The target is a bacterial DUF7718 domain-containing protein. Its binding site lies mostly on β-strands, where hydrophobic side chains sit among charged and polar ones.

Target sequence: MPNKFRRHKKRFRLPRDFILPVKQSKLIEETDKLTRHSFPLSDNERITYVYSRNKRNKITEIISVIYDLFIQGEWVTVIYYDSAHGSLHRHETISFEDRRDITTEENVKKKGTRERWLTWAIKDIQKRSSYYKKLFLKRSNTRIDKLN

Starting design, a helical minibinder of 64 residues: MSLLERLSSGYSAADLFREALVHAIARGNDEMTDKFIRAYLQNGLDDDEINRRLIREYAESLEQ

Folding the sequences together gives this model.
Amino acid sequence: MPNKFRRHKKRFRLPRDFILPVKQSKLIEETDKLTRHSFPLSDNERITYVYSRNKRNKITEIISVIYDLFIQGEWVTVIYYDSAHGSLHRHETISFEDRRDITTEENVKKKGTRERWLTWAIKDIQKRSSYYKKLFLKRSNTRIDKLN
Amino acid sequence: MSLLERLSSGYSAADLFREALVHAIARGNDEMTDKFIRAYLQNGLDDDEINRRLIREYAESLEQ
Repeated sequence: MPNKFRRHKKRFRLPRDFILPVKQSKLIEETDKLTRHSFPLSDNERITYVYSRNKRNKITEIISVIYDLFIQGEWVTVIYYDSAHGSLHRHETISFEDRRDITTEENVKKKGTRERWLTWAIKDIQKRSSYYKKLFLKRSNTRIDKLN
Repeated sequence: MSLLERLSSGYSAADLFREALVHAIARGNDEMTDKFIRAYLQNGLDDDEINRRLIREYAESLEQ
């Protein structure tokens, strides 16, 4: 399947041919560009974030800012932020056994720029990852290996 | 409930799309991540048919 040419490396890369949509929402206008970054917080924790920018390099949408734990051979999302519906929202995974997520804070940020929201979300995870991790593990019935 | 079950049960396609996208990113599934992001940038969350199709494709790939 030649359509898989975007599967390079372990990192996501922005599709260069993602330019002309047949239909656009107000949140994604014209030829938005996608940016993806990932960095570790520890041997088994990481932040991954993805956002779109317009031609003037302004962030138009925070697709996701994700906090992951590496548990039992897989990366498991603990929380993530997005800017759907015009405000910054946080979602939290119920538990290791129940991977559905729920919105726990619907209007974390309503004012300011999406650039400020992105920075805030990343900093929040950097500062409070242990809190989110503890809650996730507490809600999880499984004794999760602490081989960190 | 699985993604397939929730997709069939009237759960919001927009919510399931975001869940599936986040899951694909976390699993390092670059092919599906690219498809989800491409669809999102082209159509937003307004096109339920495209979103449902991609969610189904992803959910079926997990059964392998």

All structures and binding outcomes here are computed, not measured. Each trial alters the working design, the best variant so far, and is judged against it.

## Trial 1: L41I

Before L41I goes on the order sheet, does it hurt binding?

Prediction: Yes, binding suffers. L41, in the binder's third helix, rests against target I28. With isoleucine, the binder cannot be placed reliably. Branching nearer the backbone may fit poorly here, and leucine stays.

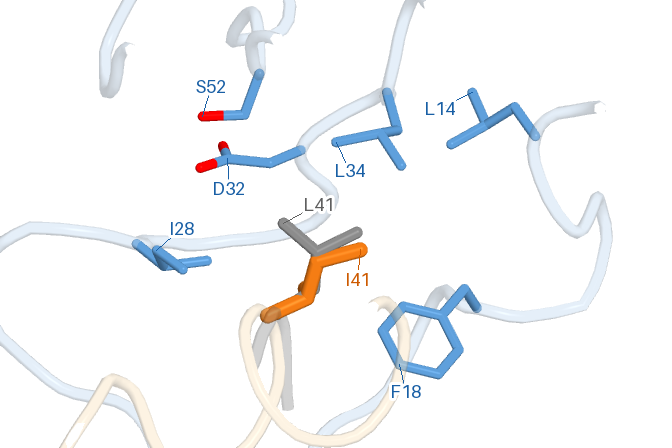
L41I with the variant laid onto the earlier design's pose, showing the old side chain in gray, the new in orange, and target residues including F18, I28 and L34 in blue. These views use one predicted model apiece and draw its polar contacts as dashes; the text goes by what most predictions agree on, which may be fewer bonds.

## Trial 2: D34F

Does D34F damage binding to the target?

Prediction: It does; binding weakens. Binder D34, in helix 3, has no steady partner on the target, and the phenylalanine variant has no dependable pose, so contacts do not explain the loss. Aspartate stays.

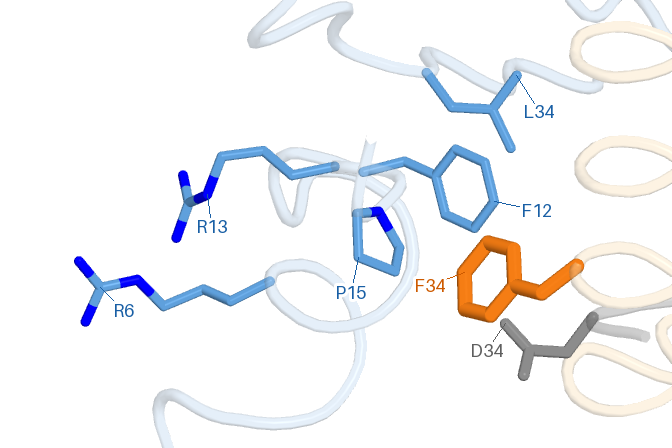
D34F with target F12, R13, P15 and L34.

## Trial 3: V22N and D34R

Assume V22N and D34R are introduced. Is binding expected to drop?

Prediction: Yes, it drops. Binder V22, in helix 2, nestles against target I66, T77 and Y80, while binder D34 makes no lasting contact. The variant's placement is uncertain. Polar asparagine probably suits that largely hydrophobic patch poorly, but either swap could be responsible. Neither is kept.

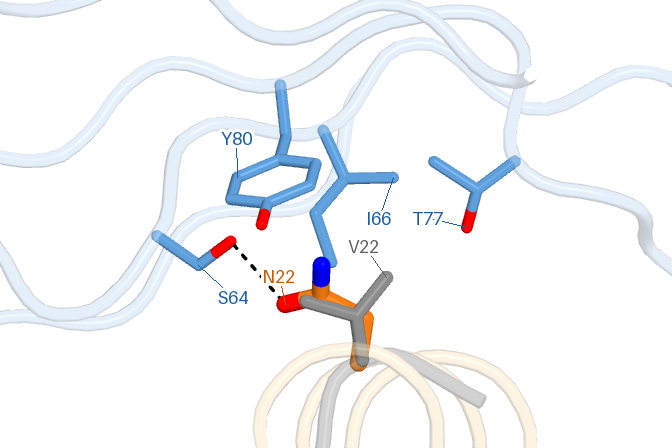
V22N with target S64, I66, T77 and Y80.

## Trial 4: A26S

Is A26S a help, a hindrance or neither for binding?

Prediction: A large help. Binder A26, in helix 2, has a backbone hydrogen bond to target R46. Serine keeps it and adds a hydrogen bond to target D68 as the pose shifts. Its hydroxyl seems to give that carboxylate a partner with little added bulk. A26S enters the working design.

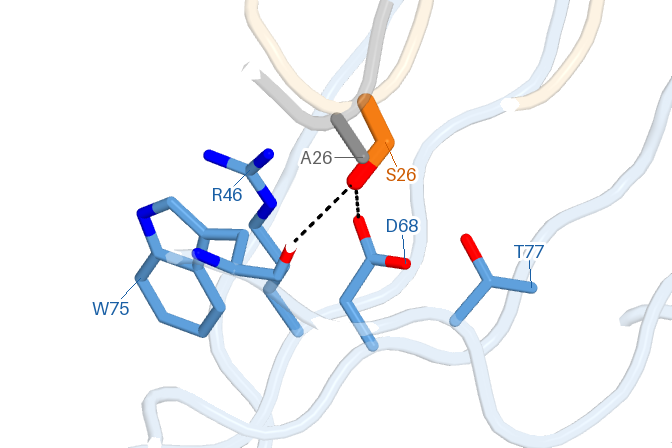
A26S with target R46, D68, W75 and T77.

## Trial 5: I25T

If we make I25T, do we lose affinity?

Prediction: Yes, affinity falls sharply. Binder I25, in helix 2, lies against target V50 and I66. Threonine leaves no trustworthy pose. Being smaller and polar, it likely covers those hydrophobic side chains poorly. Isoleucine stays.

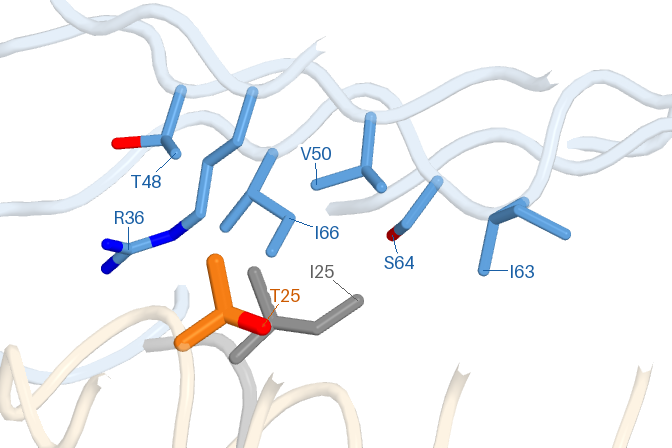
I25T with target T48, V50 and I66.

## Trial 6: V22F

Is V22F likely to hurt the interaction?

Prediction: Yes, it likely hurts badly. Binder V22 fits against target I66, T77 and Y80, whereas the phenylalanine variant finds no convincing placement. Both residues are hydrophobic, which suggests the ring is too large. Valine stays.

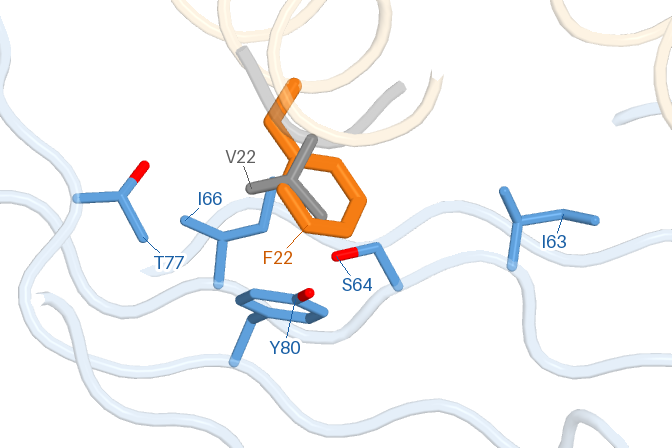
V22F with target I66, T77 and Y80.

## Trial 7: S26R and Y40R

Before we order S26R with Y40R, does the pair hurt binding?

Prediction: Yes, binding suffers greatly. Binder S26 hydrogen-bonds to target R46 and D68. Binder Y40, in helix 3, hydrogen-bonds to target E61 and leans on E61, I63 and A84. The variant has no reliable pose. Long, charged arginines could disrupt either site, and neither swap is kept.

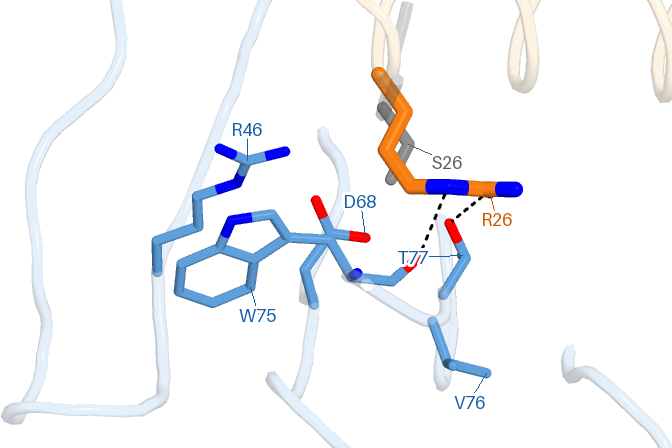
S26R with target R46, D68, W75 and T77.

## Trial 8: R18S and T33N

Do R18S and T33N together damage binding?

Prediction: They do; binding declines. Binder R18, in helix 2, lies against target Y80 and H91, while the shorter serine reaches only Y80. Binder position 33, in helix 3, grazes target R36 either way. The pose shifts: binder E19 gains contact with target R100 and a hydrogen bond to the D101 backbone, while binder I37 leaves target I63. Lost packing may outweigh the gains, though neither swap is isolated. Both are dropped.

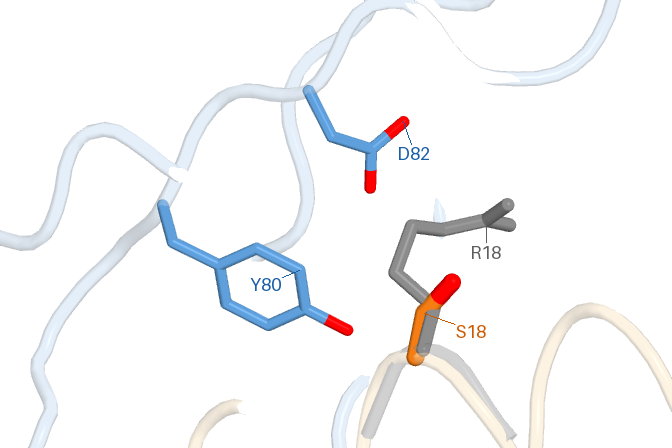
R18S with target Y80 and D82, the old binder laid onto the new pose.

## Trial 9: R18K and L41S

Suppose R18K and L41S are introduced. Is binding predicted to drop?

Prediction: Yes, it falls. In a shifted pose, binder K18 only brushes target Y80 and D82, replacing arginine's packing against Y80 and H91. Binder L41 lightly touches target L34, S52, E61 and I63, whereas serine meets I28. Looser packing at binder position 18 is one possible cause, but the swaps cannot be separated. Neither is kept.

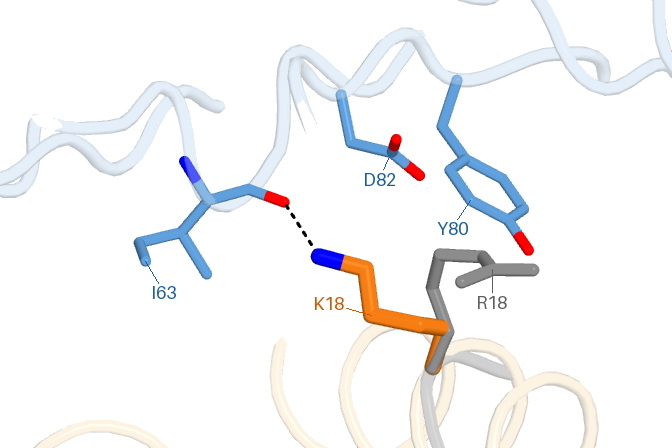
R18K with target I63, Y80 and D82, the old binder laid onto the new pose.

## Trial 10: V22F and D30E

What is the verdict on V22F with D30E: help, hindrance or neither?

Prediction: A major hindrance. Binder V22 sits against target I66, T77 and Y80, and binder D30, in helix 3, forms a salt bridge with target R36. The variant cannot be placed with confidence. V22F alone already does comparable harm, so the effect of the longer glutamate is unknown. Both are dropped.

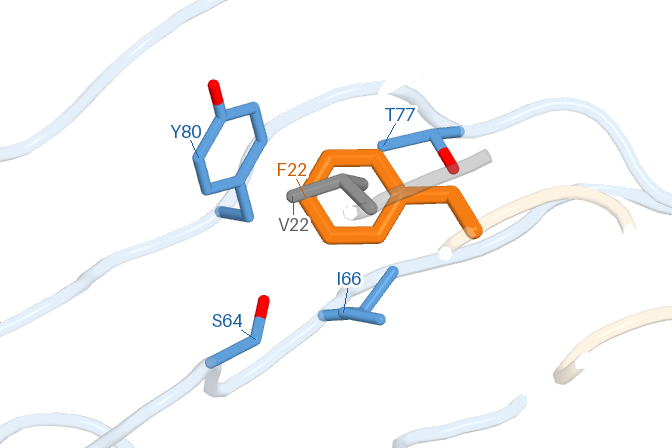
V22F with target S64, I66, T77 and Y80.

## Trial 11: S26M

If we make S26M, does it cost affinity?

Prediction: Yes, affinity falls steeply. Binder S26 bonds to target R46 and D68, while methionine yields no dependable pose. It lacks the hydroxyl and, like arginine, is probably too long for this spot. Serine stays.

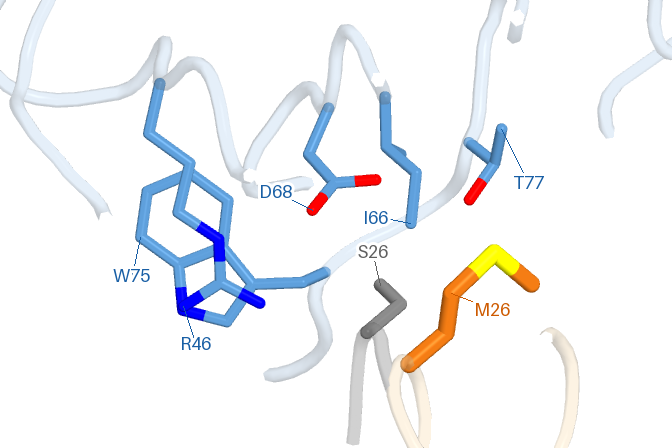
S26M with target R46, I66, D68 and T77.

## Trial 12: R38H

Is R38H likely to harm the interaction?

Prediction: No, it probably stays about the same. Neither arginine nor histidine at binder position 38, in helix 3, holds a steady contact with the target, which may explain the tolerance. The working design keeps arginine.

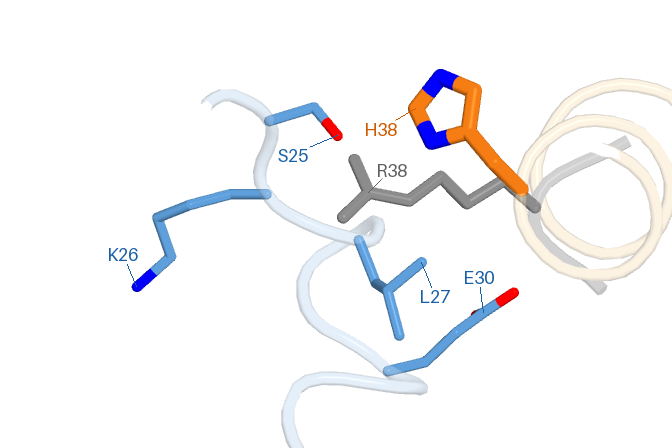
R38H with target S25, K26, L27 and E30.

## Trial 13: L41I alongside S26

Before we order L41I in the design that now carries S26, does it hurt binding?

Prediction: Yes, binding suffers. Isoleucine trades leucine's glancing contacts with target L34, S52, E61 and I63 for packing against I28, and binder Y40 loses its packing against target E61. Leucine's shape may help seat this part of helix 3, and it stays.

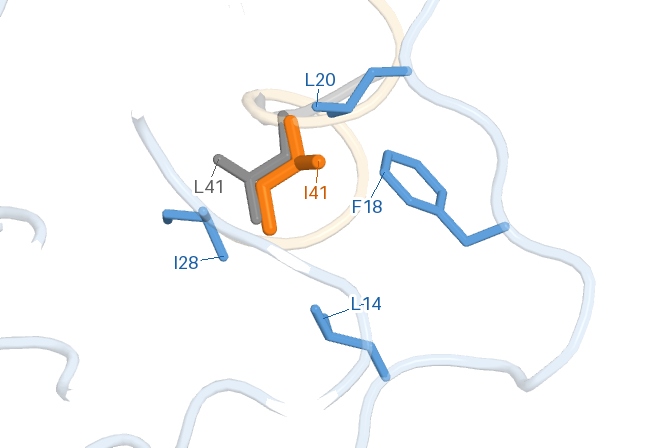
L41I with target L14, F18, L20 and I28, the old binder laid onto the new pose.

## Trial 14: R27Q

Does R27Q damage binding to the target?

Prediction: It doesn't; binding improves. Binder R27, in helix 2, forms a salt bridge with target E74. Glutamine instead hydrogen-bonds to the backbone of target W75, and the pose shifts. Exposed salt bridges often contribute little, so a neutral amide meeting the backbone may be the better fit. R27Q joins the working design.

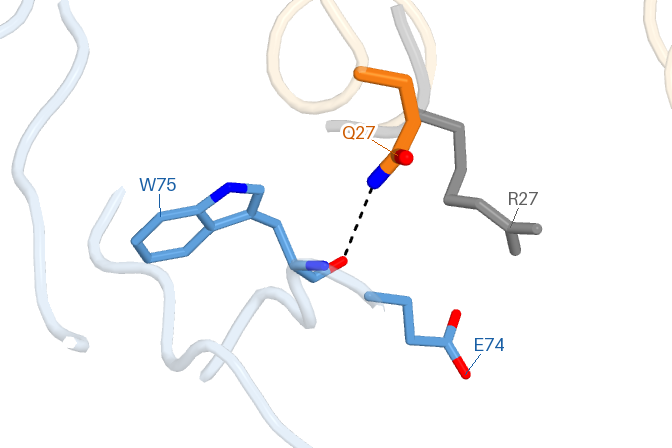
R27Q with target E74 and W75.

## Trial 15: R18T and V22M

Assume R18T and V22M are made together. Is binding expected to drop?

Prediction: Yes, and by a lot. Binder R18 rests on target Y80 and H91, and binder V22 on I66 and Y80. With both replaced, no reliable pose emerges. Threonine may be too short or methionine too long, and this trial cannot say which matters. Neither is kept.

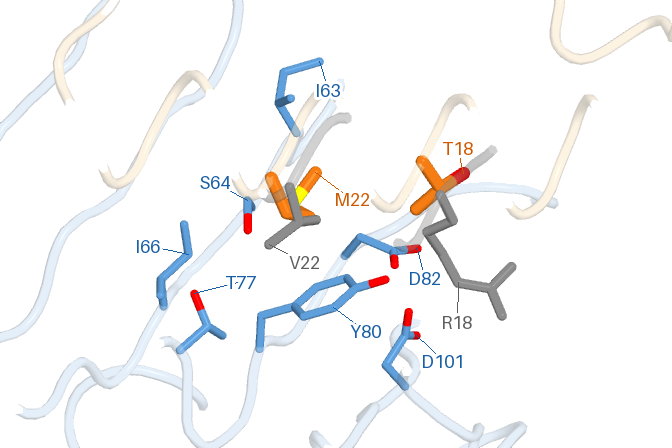
V22M and R18T with target I66, T77, Y80 and D82.

## Trial 16: Y11E and I37L

Are Y11E and I37L together a help, a hindrance or neither?

Prediction: A help. Binder Y11, in a loop, skims target R100, while glutamate has no steady partner. In helix 3, binder I37 contacts target L34 and I63, and leucine extends this to F18 and V50. Binder E19 now lies against target R100 and the like-charged D101, while binder I25 loses target V50. Broader hydrophobic packing plausibly contributes, but neither swap is tested alone. Both are carried forward.

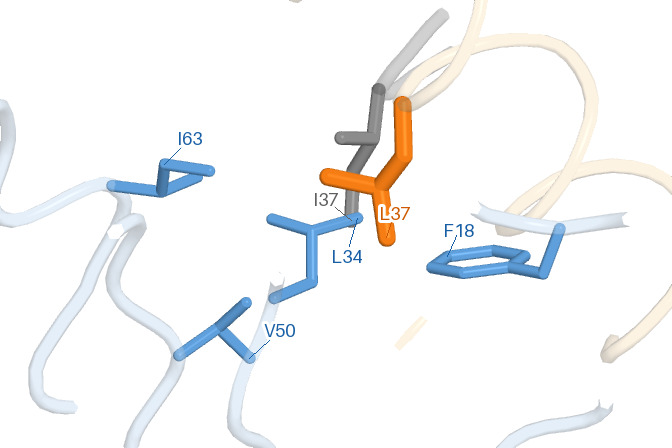
I37L with target F18, L34, V50 and I63.

## What the target wants

The best design overall carries Y11E, A26S, R27Q and I37L. It is predicted to bind far better than the start, with a confidently modelled interface.

Final sequence: MSLLERLSSGESAADLFREALVHAISQGNDEMTDKFLRAYLQNGLDDDEINRRLIREYAESLEQ

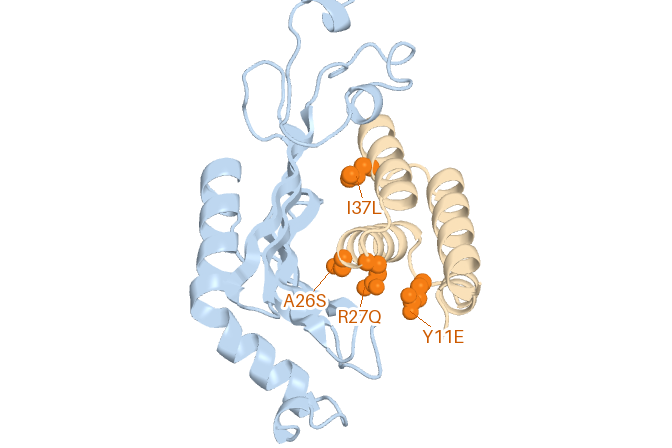
The whole final complex, with the target pale blue, the binder pale orange and side chains that differ from the start as orange spheres.

On binder helix 2, the predictions favor closely fitting hydrophobic side chains: V22 against target I66, T77 and Y80, and I25 against I66. Beside them they favor neutral hydrogen-bonding residues, with a small S26 engaging target R46, D68 and T77, and Q27 reaching the W75 backbone. On helix 3, they favor leucine at 41, against target L34, and probably at 37, against F18, L34, V50 and I63.

Binder R18 rests on target Y80, binder Y40 bonds to target E61, and binder D30 and D34 form salt bridges with target R36. These look worth keeping, although only D34 is tested alone.

The predictions argue against bulky side chains at binder positions 22 and 26, threonine at 25, phenylalanine at 34 and isoleucine at 41. Less certainly, they also disfavor polar residues at 22 and 41.